Editing a minibinder against a Paraglaciecola YdhG-like protein

The target was a YdhG-like domain-containing protein from Paraglaciecola.

Target sequence: MEYILNTQEDKRERLLKVMTCIEQCAPLASLSMDYNMPTFRTEQGWISVANQKHYLSVYTCQAEHIAAYKMLYPKQKTGKGCINFSDKDAIDFAALTDVINNALSE

Starting binder sequence: GFASASNFPRFLRKNFKKYLRKAKKETGLSREEIEKEFAKLFLKKYGSEINMTLKELTFLVASVADAPPDDDD

Predicted complex (target, then binder):
């Protein structure tokens, strides 16, 4: 909760939407502030979200979890198992649901 | 230290980039092995503050190394 309040107002909406999406997909996931960022965990894996200066990062525990998102959006900035949404990038929440389910529900 | 860092992925990336530059000049290790060695040293220094296995941290190091610059300018 404090992390959300400390987020800049113009970035807070996207952070809340992503966290809500995760909570809806995995309502039994535990939420902690591991690594100074909101981290959702199940026995299957984890997802963390972090506000960066110029982008919102969604980190997953395996490279395969974001594969479908990368296929739909090949120009989206990504790392090995993370998606880095710039401030101007739209977030496709339907595609993000696949990422969340792969990381937390399988 | 780690506990005072306001942005762990950025802290991790900056430390890894410094380590990577030195390791590339001084060793013949592959990029993947350098990532693993960095993760081992990082856990040794900060392990009491981190809830991650070596495998998980090594994977996160690889992820943050490819992240776009988080502009501090």
């Amino acid at each position: 909760m404090e992390y959300i309040l400390n987020t800049q107002e113009d970035k807070r909406e996207r952070l809340l939407k992503v966290m809500t999406c995760i909570e809806q997909c995995a309502p039994l996931a535990s939420l902690s502030m591991d690594y100074n960022m909101p981290t959702f965990r199940t026995e299957q894996g984890w997802i963390s979200v972090a506000n960066q200066k110029h982008y919102l990062s969604v980190y997953t525990c395996q490279a395969e979890h974001i594969a479908a998102y990368k296929m739909l959006y090949p120009k989206q900035k990504t790392g090995k198992g993370c998606i880095n949404f710039s401030d101007k990038d739209a977030i496709d929440f339907a595609a993000l649901t696949d990422v969340i389910n792969n990381a937390l529900s399988e | 230290g780690f506990a005072s860092a306001s942005n762990f992925p950025r802290f991790l990336r900056k430390n890894f980039k410094k380590y990577l530059r030195k390791a590339k000049k001084e060793t013949g290790l592959s990029r993947e092995e350098i990532e693993k060695e960095f993760a081992k040293l990082f856990l040794k220094k900060y392990g009491s503050e981190i809830n991650m296995t070596l495998k998980e941290l090594t994977f996160l190091v690889a992820s943050v190394a490819d992240a776009p610059p988080d502009d501090d300018d």

All structures and changes in binding described here were predicted by computer, and none was measured experimentally.

Round 1 tried D66H/D70K, which the calculation disfavored. Both edits removed negative charge from the binder's C-terminal tail, and the lysine added a positive one. Neither the starting design nor the variant could be placed reliably on the target, so no contact explained the difference.

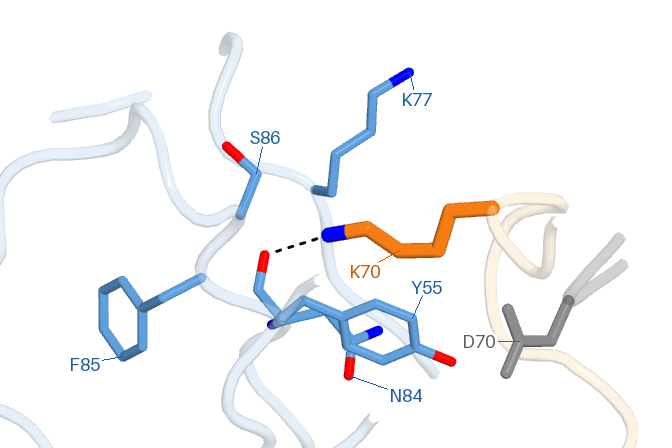
Binder edit D70K, with the designs overlaid, near target Y55, K77 and N84 (old side chain gray, new one orange, target residues blue). These views use one predicted model apiece and draw its polar contacts as dashes; the description keeps to bonds found in a majority of the models.

In round 2, P9Y/V64I/P68I was also disfavored against the starting design. It replaced rigid prolines in the binder's first helix and tail with larger side chains and enlarged a valine in the third helix. The binding mode remained unresolved despite the added hydrophobic surface.

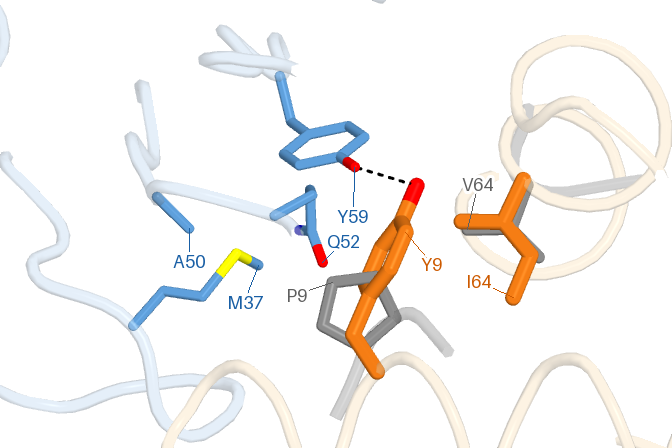
Binder edits P9Y/V64I with target M37, A50, Q52 and Y59.

Round 3 brought A62Y/D70H/D72Y, and the calculation again favored the starting design. A small alanine in the binder's third helix and two tail aspartates all became aromatic residues, but there was no dependable pose to show what those rings touched.

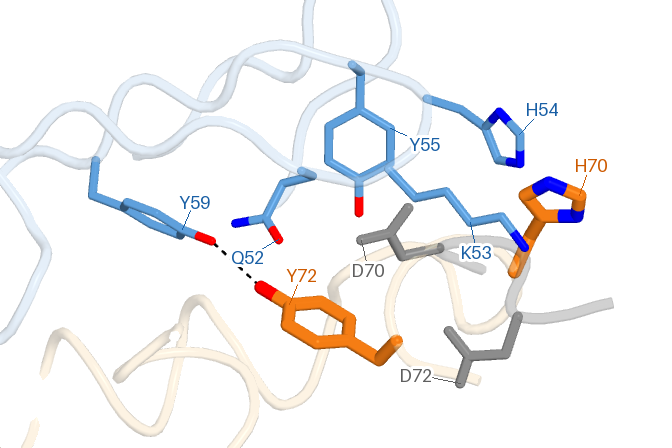
Binder edits D70H/D72Y beside target Q52, K53, H54 and Y55.

L54E, in round 4, left the prediction about the same. Exchanging a hydrophobic side chain for an acidic one in the third helix did not settle where the binder sat, and the starting design remained the running best.

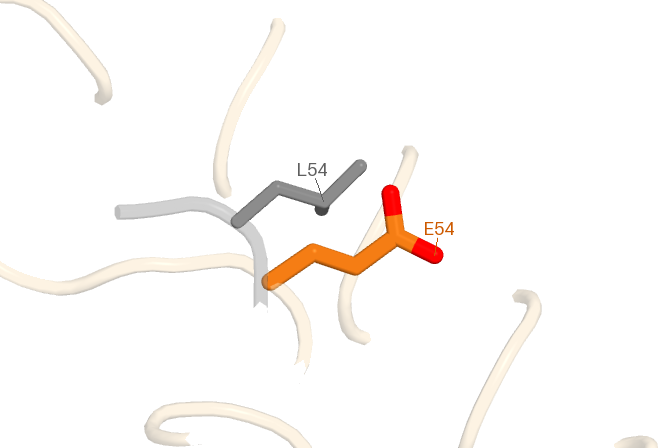
Binder edit L54E, with no target residue near enough to be drawn.

Round 5 combined K45E/F59M/S63N and was favored by the calculation. The binder now had a well-defined pose, with its third helix against the target. Binder M59 nestled among target W46, C61, Q62 and K80. One helical turn along, binder N63 lay against target Y59, G81 and C82 and hydrogen-bonded to the backbone of target T60 and G81. Binder E45, in the second helix, made no consistent contact.

Methionine can bend into spaces that a rigid phenylalanine ring cannot, and asparagine reaches farther than serine, with an amide suited to pairing with exposed backbone. These were plausible reasons for the gain, although no edit was tested alone. All three were carried forward in the new running best.

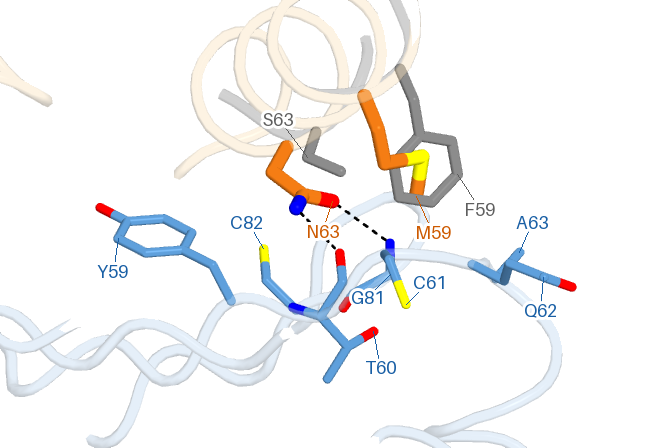
Binder edits F59M/S63N among target Y59, T60, C61, Q62, G81 and C82.

The edits of round 6, E32I/E49S/D71G, were disfavored. In the running best, binder E32 in the second helix formed a salt bridge with target K80, and binder D71 in the tail formed one with target K53. Binder E49, also in the second helix, had no regular partner. Neither isoleucine nor glycine can pair with a lysine's charge, which may be why the variant's placement became uncertain.

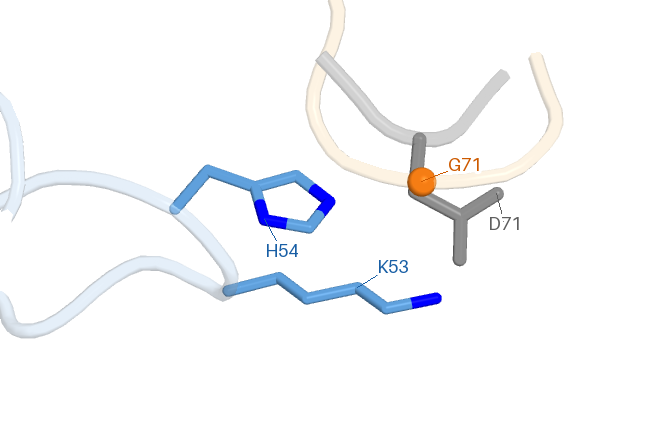
Binder edit D71G next to target K53 and H54.

Round 7 tested F2Y, which was neither favored nor disfavored. Binder F2, in the N-terminal loop, had no lasting contact at this stage, and the tyrosine only grazed target Y35. The added hydroxyl apparently offered little, and the phenylalanine was kept.

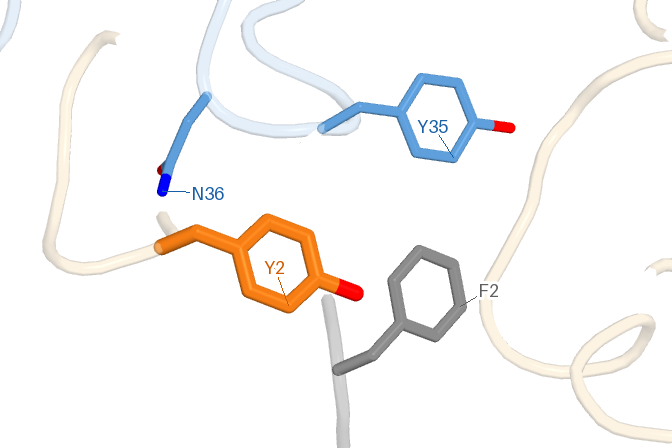
Binder edit F2Y near target Y35 and N36, with the designs overlaid.

With E49Y/D70L in round 8, the design was strongly disfavored. Binder D70 had rested against target K53 and Y55 while hydrogen-bonding to the backbone of target K53 and H54. A leucine side chain cannot form hydrogen bonds, so the tail may have lost an anchor, and the variant had no reliable pose. Binder E49 had no steady contact to lose, but the bulky tyrosine there could also have contributed.

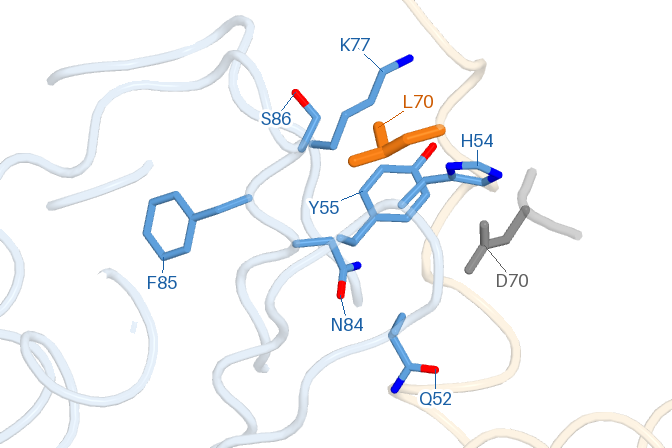
Binder edit D70L near target Q52, H54, Y55 and N84, with the designs overlaid.

Round 9 introduced M52D/M59H, a pair the calculation heavily disfavored. Binder M52, in the loop before the third helix, had leaned on target Y35 and made a backbone hydrogen bond to it. Binder M59 had occupied the site beside target W46 and C61. Both edits put more polar side chains where flexible, nonpolar ones had met aromatic rings. Either could have accounted for the loss of a clear binding mode.

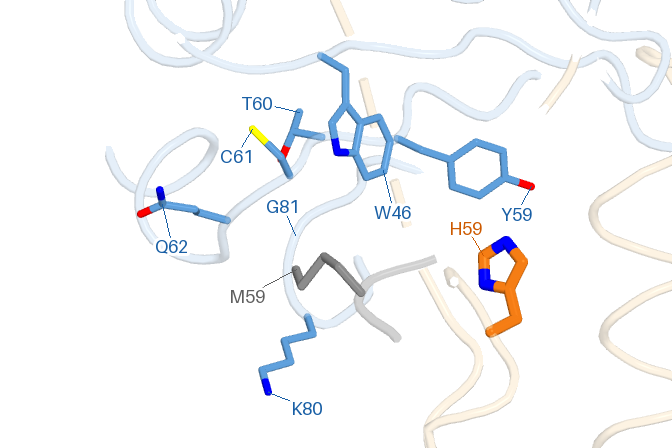
Binder edit M59H among target W46, C61, Q62 and K80, with the designs overlaid.

P9V/M59F followed in round 10 and was disfavored. Binder P9 had sat against target M37 and Y59, while M59F restored the starting residue at the site beside target W46. The variant could not be positioned with confidence. This fitted the idea that methionine suited that site better than phenylalanine, but the simultaneous loss of the proline left the cause open.

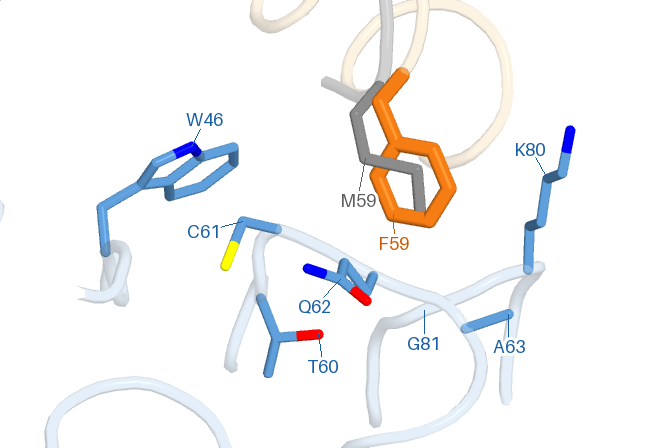
Binder edit M59F with target W46, C61, Q62 and K80.

Round 11 made the edits A3P/E32D, and the calculation strongly favored them. Binder A3 had brushed target Y35 and N36, whereas P3 had no steady contact. Binder D32 kept the salt bridge that glutamate had made with target K80, and elsewhere binder A5 lost a backbone hydrogen bond to target N36.

These contacts did not explain so large a gain. Proline may have restricted the N-terminal loop, or the shorter aspartate may have held the salt bridge with less side-chain freedom to give up. Their effects were not separated, and both edits joined the running best.

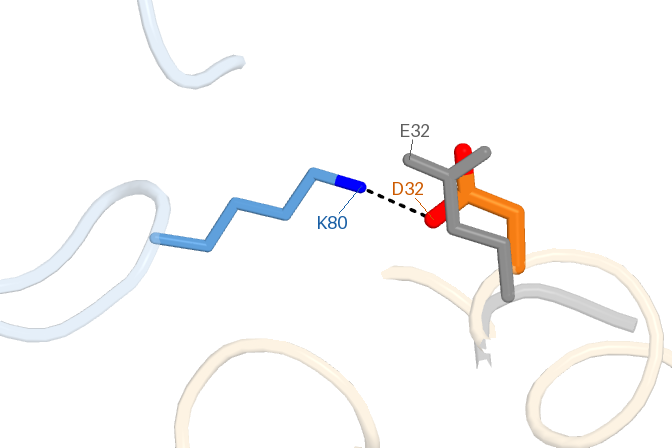
Binder edit E32D with target K80.

In round 12, E49D/L60V/V64L was strongly disfavored. In the third helix, binder L60 had pressed against target M37 and Y59, and binder V64 against the same tyrosine. Binder E49 had only skimmed target Y35. Although each edit was chemically conservative, the variant had no trustworthy pose. Shape may have mattered here: valine is shorter than leucine and less suited to a helix, while the larger leucine at position 64 might have crowded the target.

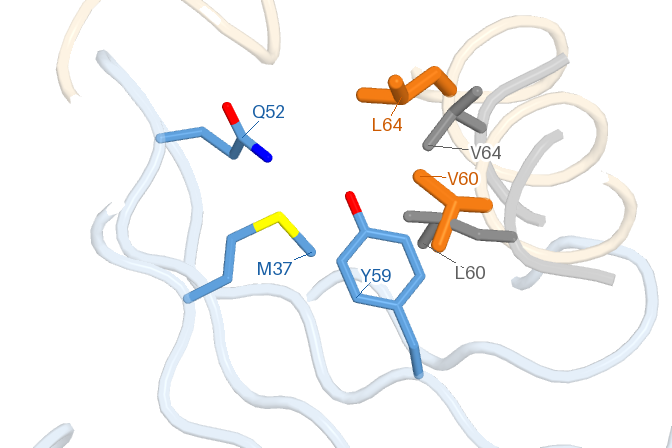
Binder edits L60V/V64L beside target M37, Q52 and Y59.

Round 13 tested R10F alone, and the calculation disfavored it. Both arginine and phenylalanine at this first-helix position made only glancing contact with target Q52, and binder A67 gained a contact with target Y55. Those changes gave no clear reason for the decline. A charged, flexible side chain may simply have suited this polar edge of the interface better than a hydrophobic ring.

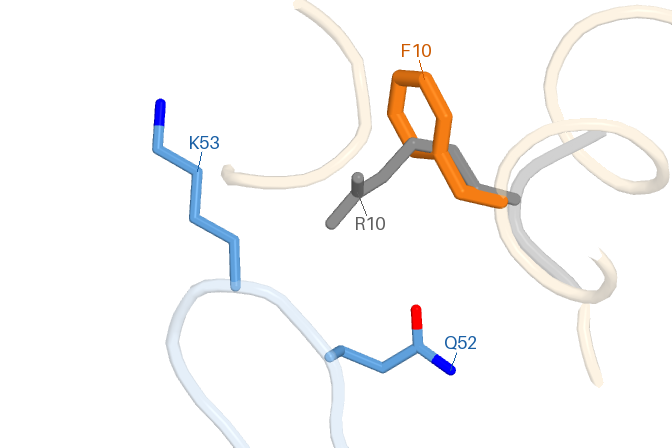
Binder edit R10F near target Q52 and K53.

The pair in round 14, P9N/L60M, was disfavored as well. Binder P9 and L60 had both touched target M37 and Y59. Binder N9 stayed against the tyrosine and hydrogen-bonded to it, but no longer met target M37. Binder M60 kept both partners and also reached target W46. Elsewhere, binder A5 came against target M37, and binder N51 lost its backbone hydrogen bond to target Y35. Losing that bond or the proline's compact nonpolar ring may have outweighed the new contacts.

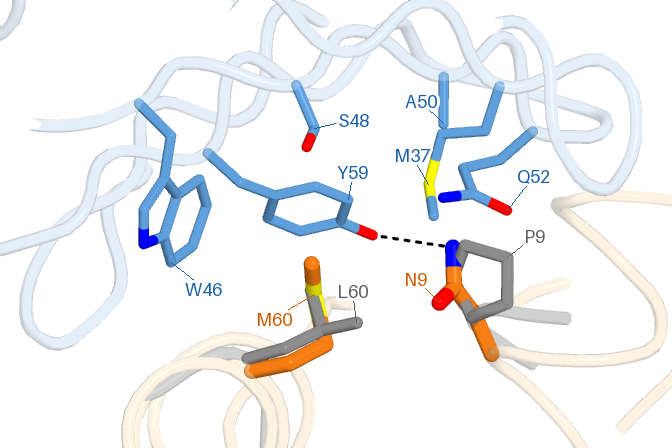
Binder edits P9N/L60M among target M37, W46, Q52 and Y59.

Round 15 altered the tail with D66G/D71I, which the calculation disfavored by a wide margin. Binder D66 had no consistent partner, and by now D71 only lightly touched target K53 and H54, yet the variant lost its defined pose. Such slight contacts did not account for the result. Reduced negative charge near the target's lysines, or extra flexibility from glycine, were possible causes.

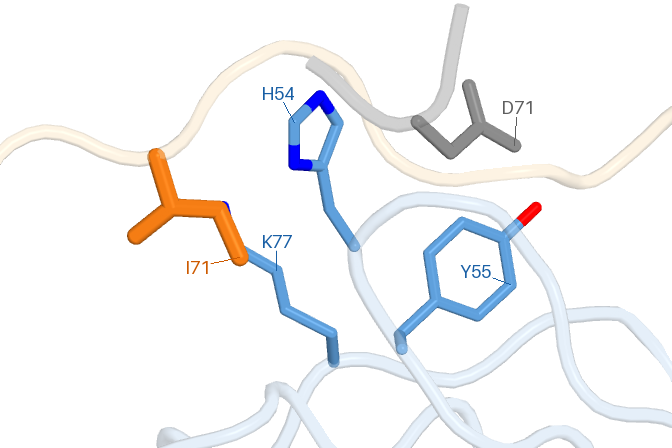
Binder edit D71I near target H54, Y55 and K77, with the designs overlaid.

A5S/S6E/R10D, in round 16, was strongly disfavored. Binder A5 and S6 had made faint contact with target Y35 and N36, which their replacements did not sustain, while binder D10 grazed target Q52 as arginine had. Farther away, binder D66 gained a contact with target G79, and binder M59 lost its contact with target W46. The shift toward negative charge near the N-terminus may have moved the binder enough to disturb its central packing.

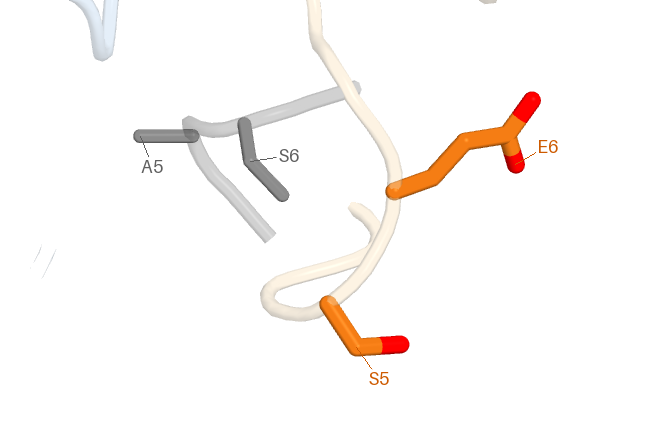
Binder edits A5S/S6E, with the designs overlaid and no target residue near enough to be drawn.

Round 17 tried L60H, and it was favored by the calculation. Binder L60 had lain against target M37 and Y59, whereas H60 lay against target M37 and W46. As the only edit, it could be credited with the gain, and it was carried forward. The flat, partly polar histidine ring may have fitted well between the methionine and the tryptophan. Methionine at this position had also reached target W46 in round 14, so that contact did not guarantee a gain, although P9N might have masked a benefit there.

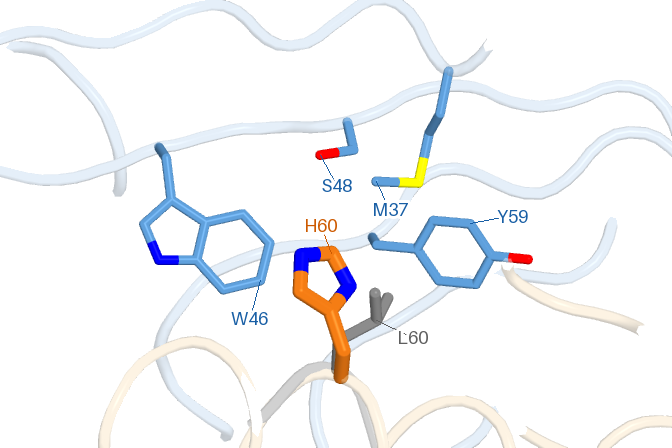
Binder edit L60H with target M37, W46, S48 and Y59.

The design from round 17 was the best overall. It carried A3P/E32D/K45E/F59M/L60H/S63N, had a confidently predicted interface, and was strongly favored over the start.

Final binder sequence: GFPSASNFPRFLRKNFKKYLRKAKKETGLSRDEIEKEFAKLFLKEYGSEINMTLKELTMHVANVADAPPDDDD

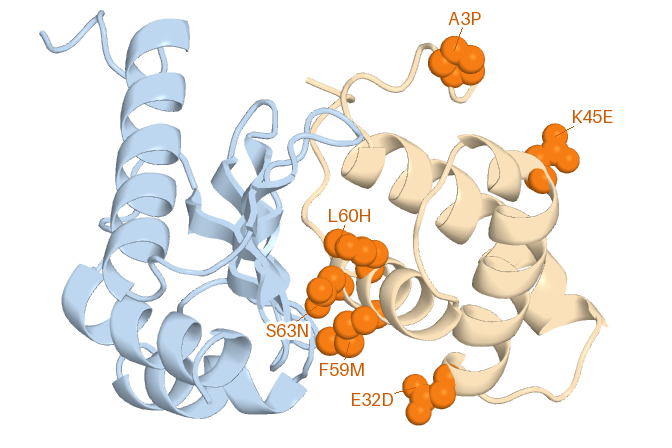
The whole final complex, with the target pale blue, the binder pale orange and the side chains that differ from the start as orange spheres.

Against this target, the predictions favored an interface centered on the binder's third helix. The preferred combination had a flexible methionine at binder position 59 beside target W46 and C61, a histidine at 60 against target M37 and W46, and an asparagine at 63 bonding to the backbone of target T60 and G81. Of these, only the histidine was tested alone. Small nonpolar side chains completed that face, with binder A62 on target K80 and binder V64 on target Y59.

Around this center, the predictions favored keeping nonpolar packing and matched polar partners. Binder F2, F8 and M52 covered target Y35, and binder P9 met target M37 and Y59. Acidic binder D32 and E56 paired with target K80 and R41, respectively. Hydrogen bonds linked binder N7 to target Q52 and binder N51 to target Y35. In the tail, binder P68 rested on target Y55 and N84, while binder D70 bonded to the backbone of target K53 and H54.

The predictions disfavored a phenylalanine at binder position 10, along with designs that removed tail aspartates, replaced binder P9, M52 or M59, swapped the leucine and valine at binder positions 60 and 64, or made the N-terminal region more acidic. Most of those edits came in groups, so they marked combinations to avoid without establishing a rule for each residue.